# Side-chain edits in a nanobody modelled against a YegS/DAGK C-terminal domain

An alanine-rich helix beside strands of mixed polar and nonpolar character poses a double problem: a binder must cover small hydrocarbon side chains while accommodating nearby charges and backbone groups. Here the site belonged to a YegS/DAGK C-terminal domain-containing protein from Actinomycetota, and the binder was a nanobody. All structures and binding outcomes were computed, not measured.

Target sequence: MTIRKGEPWGSVGPLPPATVRVRSDAEVRGVIAAARAAGTAPPPVALLGGSLMRAVGGTGDERRLDGEVAILPVDVVRVELDDLETWCVAHVVARRTWWRGELVAVMNAEFLGSWDVAPRGHPNDGRVDVVEVDATMSVRDRWRARGRLPSGTHVPHPAIRVRQRDTFERSFDRPMSIRVDGVDAGVSRRLRCVVEPDALVVCV

Starting nanobody: EVQLQASGGGLVQAGGSLRLSCAASRSLSDFLAMGWYRQAPGKQRELVASISRGGKLNYPDSVKGRFAISRDNAENTVYLQMNSLKPEDTAVYYCNTLDDNGFMFWGQGTQVTVSS

A model of the two together, with the target as the first chain:
Amino acid sequence: MTIRKGEPWGSVGPLPPATVRVRSDAEVRGVIAAARAAGTAPPPVALLGGSLMRAVGGTGDERRLDGEVAILPVDVVRVELDDLETWCVAHVVARRTWWRGELVAVMNAEFLGSWDVAPRGHPNDGRVDVVEVDATMSVRDRWRARGRLPSGTHVPHPAIRVRQRDTFERSFDRPMSIRVDGVDAGVSRRLRCVVEPDALVVCV
Amino acid sequence: EVQLQASGGGLVQAGGSLRLSCAASRSLSDFLAMGWYRQAPGKQRELVASISRGGKLNYPDSVKGRFAISRDNAENTVYLQMNSLKPEDTAVYYCNTLDDNGFMFWGQGTQVTVSS
């Protein structure tokens, strides 16, 4: 089941049994990967940090988990690289550098740190926001876009495309540096992202 | 960087057996889990067997009782013993590992063909 931004979502109740407490997007990914390798469904996760937590309105205050919590289904993104497969709950970034070459950000969550990279993003609409920066975008224009990222006003720009997809695939002319949920995943010439709807239950 | 070398595939008649091997470039204790997957033409890659760091085994119903995963930590090698093979087991078989970061690394496949 997928939900558009602004629609009622999830439920409220006590923290589900066997919920795992996590403090980063990378820890969420670890829980998912371990479950998938074991052939089981991932347990619910309580979010105490990360971009996914911020996207669903979490505060990171562990004391709030002692009462009623929001219990939300979210999408997970399967990520395929040259020799590596993993999962992403928040964002994948493929780039040469921030300032030169093409850059692709695949966003399941609206924010990358303090930056509102995907202002229309939602972690349960069955889609990711794909933000692409053209290799020809000047250093000056990139500097200006960086100044606008906290408010999400870096778009529109002729060198920046934003598209919503349930599957995204690129082959790059050169190896790109890849980060998945902020963790270095090495370099890859290939990036394929496939949305897995309602693959995880999160609590905030 | 993880390198995985799978071997032992080939042609076998239905009812026969094969043993696949997967040599890892690093200690098997470095991984949370190791597994075997297969992909038949036109089909999605599917799990065939997995073994966790702690030794927990997992098999789908389609191969349970016929296939057995094992490992040799001294040789950094994971095995798949396949018995009572059927034509529907024909596929390319891949081994993989899962590291602590949640990254799954894949080896090159080895072809298994089961003739009727």

Numbering runs sequentially along each chain, not by an antibody scheme. In the starting model, binder CDR3 and framework Trp106 lay against target strand residues and the neighbouring loop, while CDR3 and CDR2 also reached the helix. Each candidate was compared with the parent sequence, the best design up to that point.

## 1. L98K

The predicted outcome of L98K for engagement of the target was a large loss. Leu98 in CDR3 had rested against target Ala33, and with lysine no reliable complex emerged. An alanine methyl group offers nothing to compensate a charge, which may have contributed.

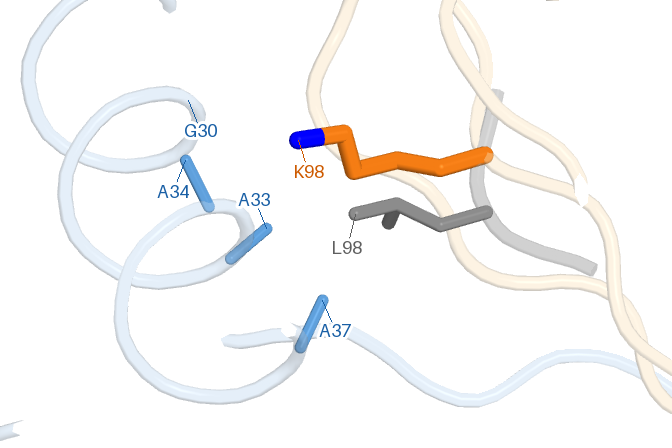
L98K near target Ala33, Ala34 and Ala37, with the old side chain gray, the new one orange and target residues blue. Here and below, any dashes link polar atoms that lie close in one sampled model; the text follows the consensus of the predictions, so the two can differ.

## 2. F103L

For F103L, the computed verdict was a large loss. Phe103 in CDR3 had contacted target Arg29, Leu84, Thr86, Val183, Asp184 and Ala185; the leucine variant could not be placed with confidence. Leucine is also hydrophobic, but probably lacked the ring's breadth.

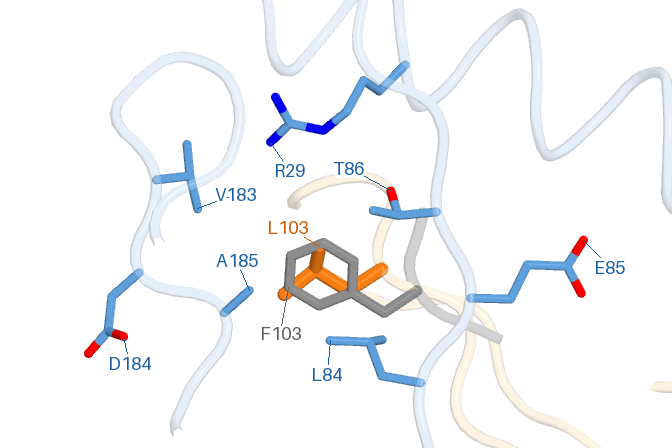
F103L near target Arg29, Leu84, Thr86 and Val183 to Ala185.

## 3. N101Q

The model suggested that N101Q left affinity about where it was. This CDR3 residue hydrogen-bonded to target Arg29 through its backbone, which glutamine did equally. Binder Ala33 and Leu98 gained contact with target Ala37, but the edit was not retained.

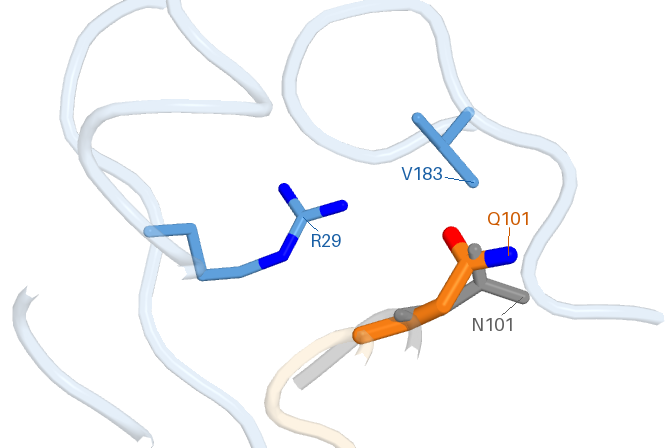
N101Q near target Arg29 and Val183.

## 4. L98G and F105Y

The predicted binding call for L98G with F105Y was a large loss. Glycine removed the side chain covering target Ala33, while tyrosine added a hydroxyl to the CDR3 ring that had met target Leu84. No dependable arrangement was found, and either edit could have been responsible.

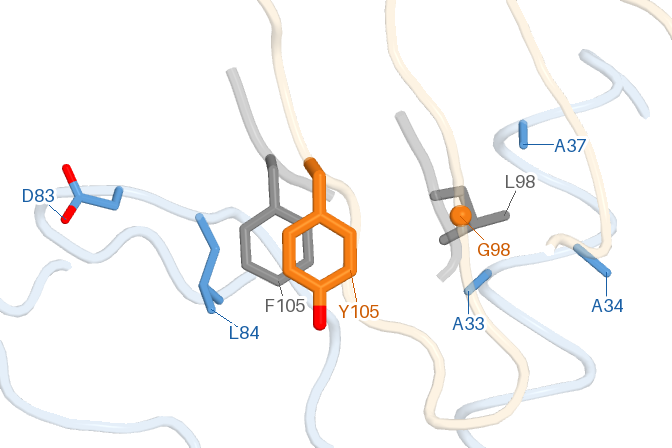
L98G and F105Y near target Ala33, Ala37, Asp83 and Leu84.

## 5. L98W

The L98W variant showed reduced predicted binding. Leucine's contact with target Ala33 gave way to an uncertain placement of the binder. Tryptophan is largely nonpolar, so hydrophobicity alone seemed insufficient; its bulky ring may have fitted poorly.

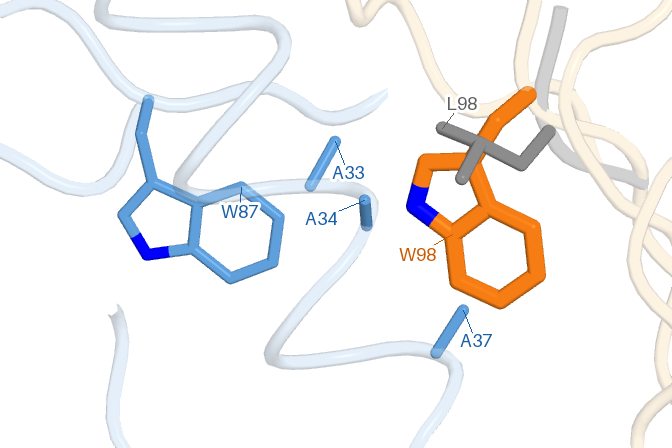
L98W near target Ala33, Ala37 and Trp87.

## 6. L57T and M104F

The modelled outcome of L57T with M104F was a large improvement. Position 57 in CDR2 made no stable target contact as either residue. In CDR3, Phe104 preserved methionine's backbone hydrogen bond to target Glu85 and its packing against Glu85 and Trp87, and additionally reached Ala33, Arg36 and Ala37. A ring bridging strand and helix was a plausible explanation, although neither edit was tested alone. Both entered the parent sequence.

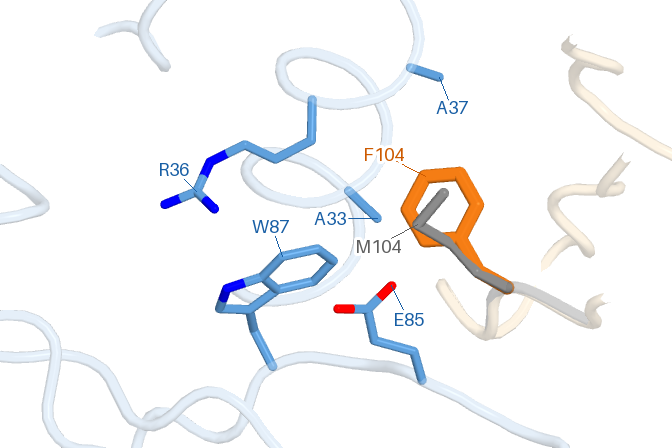
M104F near target Ala33, Arg36, Ala37, Glu85 and Trp87.

## 7. S50W, N58S and G102M

For S50W, N58S and G102M together, the computed verdict was a large loss. In CDR2, Ser50 had hydrogen-bonded to the backbone of target Ala37, and Asn58 had touched Ala38. In CDR3, the Gly102 backbone had bonded to target Thr86. The variant yielded no credible complex, so any crowding by tryptophan or methionine could not be distinguished from the shortening at 58.

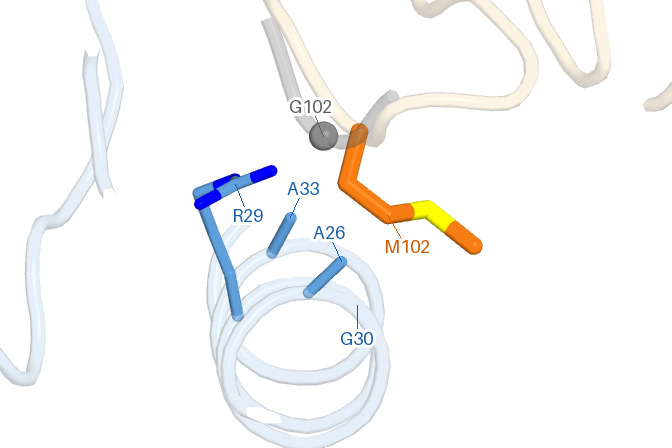
G102M near target Arg29, Gly30 and Ala33.

## 8. S50N, N58G and G102R

The model suggested that S50N, N58G and G102R left affinity far lower than before. Asn50 maintained the bond to target Ala37, but Gly58 lost Ala38. Arg102 kept the backbone bond to target Thr86 and added contacts with Arg29, Gly30 and Ala33, while binder Phe103 lost Arg29. Repulsion between the arginines was one possible cost, though no edit was isolated.

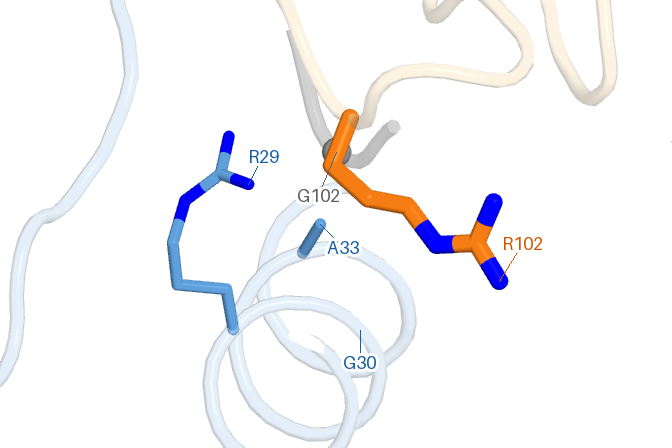
G102R near target Arg29, Gly30 and Ala33.

## 9. S50A, N101I and F103Y

The predicted binding call for S50A, N101I and F103Y was a large loss. Lacking a hydroxyl, Ala50 only grazed target Ala37. Ile101 retained the backbone bond to target Arg29 but lost the parent's contact with Val183. Tyr103 kept most of the ring's packing and hydrogen-bonded to the backbone of target Val183 and Asp184; binder Asn58 also bonded to the Ala38 backbone. The new bonds may not have repaid the lost interactions and the cost of shedding water.

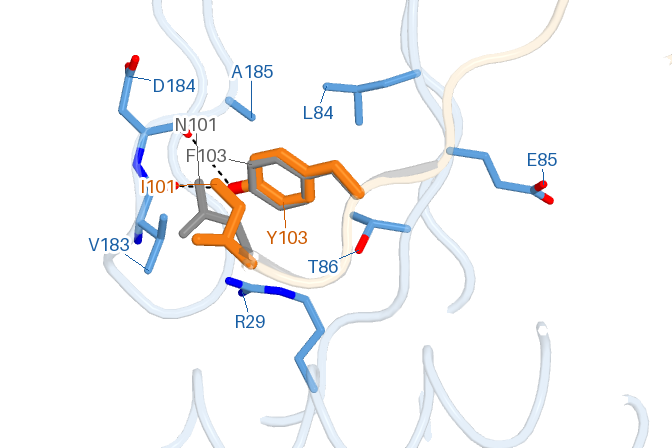
N101I and F103Y near target Arg29, Thr86, Val183 and Asp184.

## 10. A33Y

The A33Y variant showed improved predicted binding. Binder Ala33 in CDR1 had scarcely reached target Ala37, whereas tyrosine lay against both Ala37 and Ala38. Its flat ring probably covered methyl groups that the short side chain had left exposed. The edit joined the parent sequence.

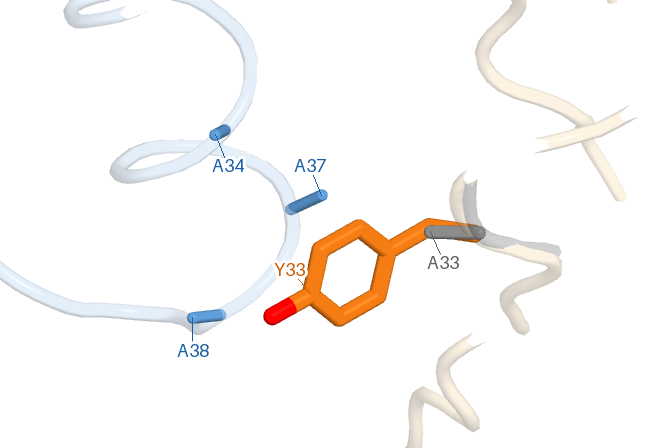
Binder A33Y near target Ala34, Ala37 and Ala38.

## 11. N101Q, F103I and F104L

The predicted outcome of N101Q, F103I and F104L was a large loss. Aliphatic groups replaced the ring spanning target Arg29 to the strands and the ring linking the helix to Trp87, and no trustworthy complex resulted. Since N101Q had been neutral in an earlier parent, removal of one or both rings was the likelier cause.

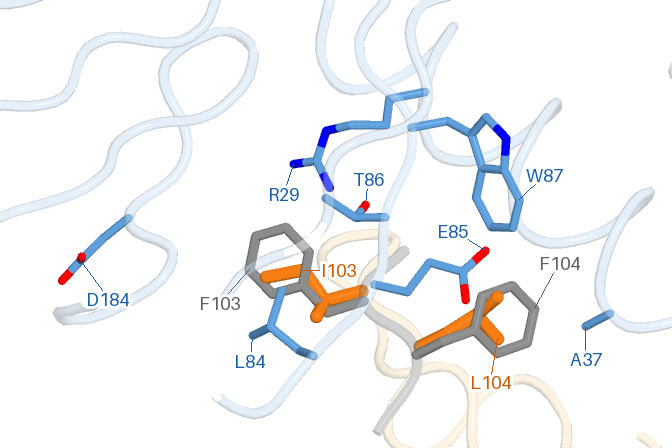
F103I and F104L near target Arg29, Ala37, Thr86 and Trp87.

## 12. S29L

For S29L, the computed verdict was neutral. Neither serine nor leucine at this CDR1 position contacted the target consistently, so the extra hydrocarbon apparently had nothing to cover. The parent sequence kept serine.

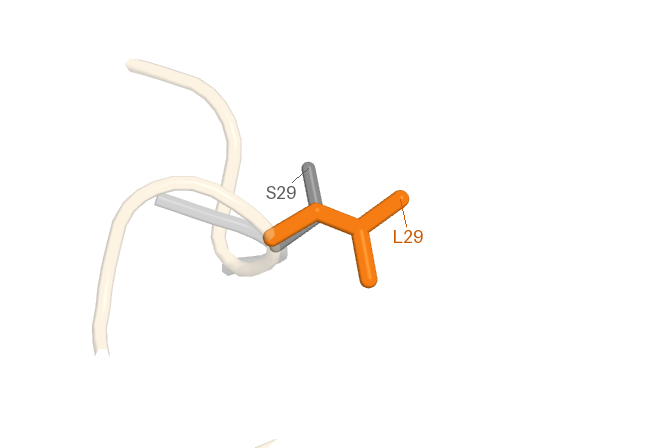
Binder S29L, with no target residue close enough to be drawn.

## 13. G54S, G102Y and F103L

The model suggested that G54S, G102Y and F103L left affinity lower than before. Position 54 in CDR2 remained without lasting target contact. Tyr102 preserved the backbone bond to target Thr86 and reached Arg29, Gly30 and Ala33. Leu103 held target Leu84, Thr86 and Ala185 but lost Arg29 and Val183, consistent with its smaller surface. Binder Tyr33 and Phe104 also lost target Ala38 and Arg36, respectively. The individual contributions remained unresolved.

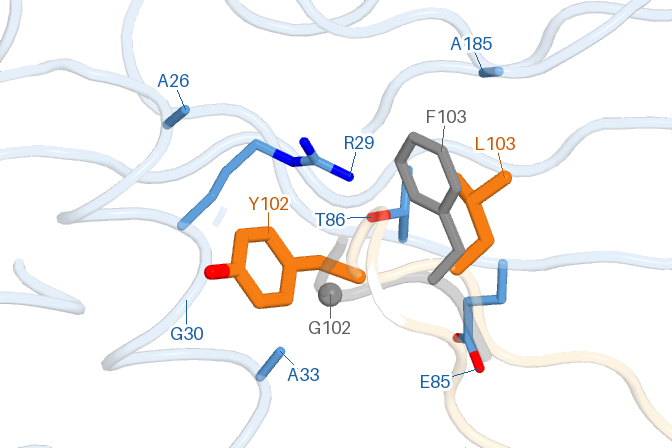
G102Y and F103L near target Arg29, Gly30, Ala33, Thr86 and Ala185.

## 14. L98V

The predicted binding call for L98V was a large loss. Valine gave up leucine's contact with target Ala33 and only brushed Ala37. Together with the lysine, glycine and tryptophan variants, this suggested that the position needed a nonpolar group of leucine's particular length and shape.

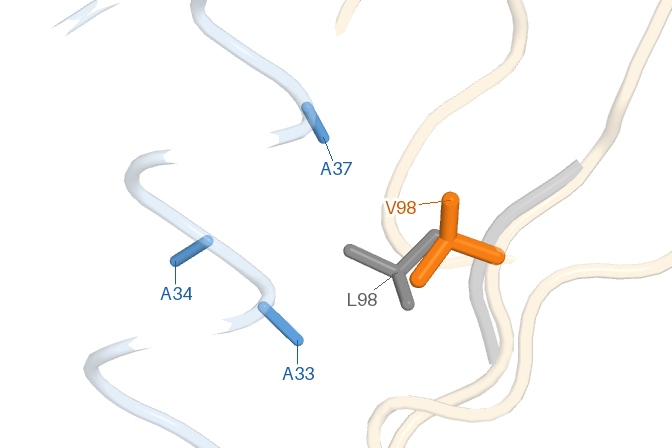
L98V near target Ala33, Ala34 and Ala37.

## 15. N58Y

The N58Y variant showed essentially unchanged predicted binding. Tyrosine extended asparagine's contact with target Ala38 to the loop residue Gly39, while binder Phe104 lost target Arg36. These changes may have offset each other, and the parent sequence stood.

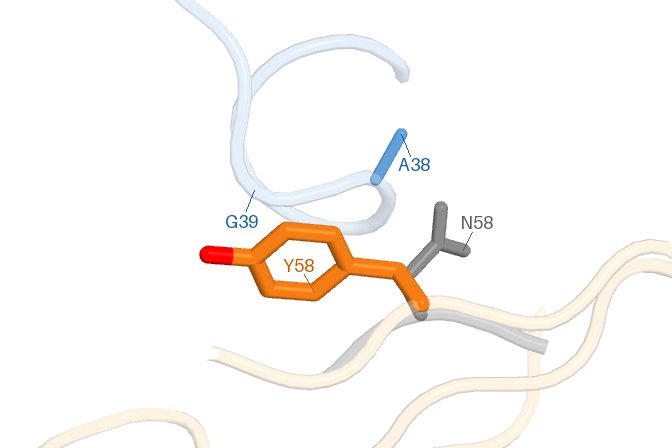
N58Y near target Ala38 and Gly39.

## 16. F104R

The modelled outcome of F104R was a loss. Arginine kept the backbone bond to target Glu85 and the packing against Glu85 and Trp87, and added a salt bridge to Glu85. Binder Asn58 gained a bond to the target Ala38 backbone, and Leu98 reached Ala37. However, like the original methionine, arginine missed target Ala33, Arg36 and Ala37, suggesting that helix coverage mattered more than the ion pair.

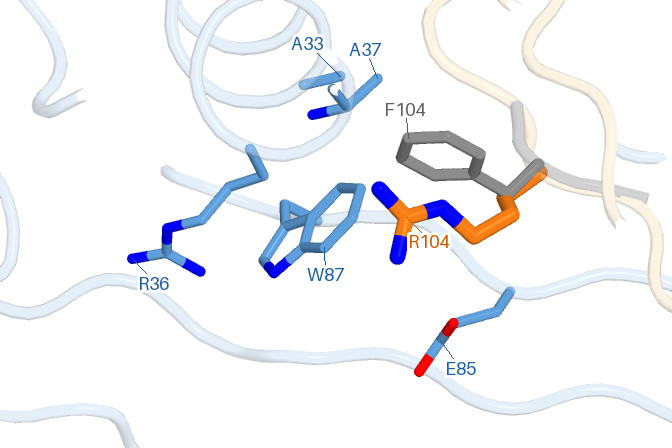
F104R near target Ala33, Arg36, Ala37, Glu85 and Trp87.

## 17. M34L, N58Y and D99N

For M34L, N58Y and D99N together, the computed verdict was a gain. Tyr58 again covered target Ala38 and Gly39, while positions 34 in CDR1 and 99 in CDR3 had no persistent target contact before or after. Because N58Y alone had been neutral, the contacts did not explain the gain. All three edits were retained.

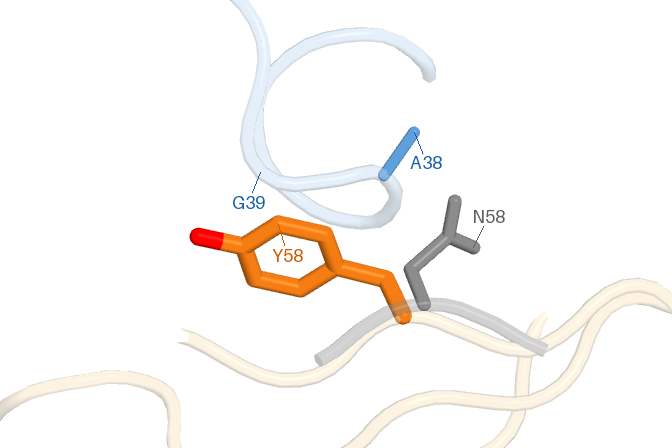
N58Y near target Ala38 and Gly39.

## The best design and the target's preferences

The best design was candidate 17, which carried A33Y, M34L, L57T, N58Y, D99N and M104F. Its interface was modelled with confidence, and its predicted binding was far better than that of the starting nanobody.

Final nanobody: EVQLQASGGGLVQAGGSLRLSCAASRSLSDFLYLGWYRQAPGKQRELVASISRGGKTYYPDSVKGRFAISRDNAENTVYLQMNSLKPEDTAVYYCNTLNDNGFFFWGQGTQVTVSS

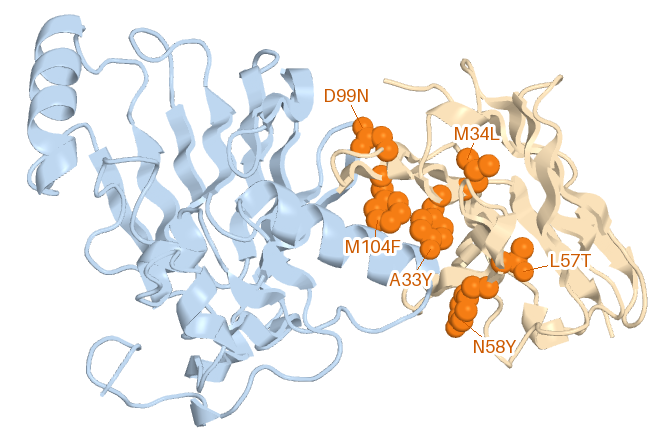
The final complex, with the target pale blue, the binder pale orange and side chains differing from the start as orange spheres.

The predictions favored close nonpolar coverage of the helix and strands. Binder position 98 preferred leucine against target Ala33. Position 103 preferred phenylalanine across target Arg29, Leu84, Thr86, Val183 and Ala185, and position 104 preferred phenylalanine linking Ala33 and Ala37 to Glu85 and Trp87. Tyrosine at binder position 33 covered target Ala37 and Ala38, while position 58 tolerated asparagine or tyrosine.

Hydrogen bonds accompanied this packing, from binder Ser50 to the target Ala37 backbone and from the backbones of binder residues 101, 102 and 104 to target Arg29, Thr86 and Glu85, respectively. Binder Phe105 and Trp106 met target Leu84 and Glu85, although their importance was not tested separately.

The predictions disfavored shrinking or enlarging Leu98, placing a positive charge at 98 or 104, and replacing the ring at 103 with an aliphatic group. Replacements for Ser50 and Gly102 occurred only in losing combinations, which argued more tentatively for keeping both small and preserving the serine hydroxyl.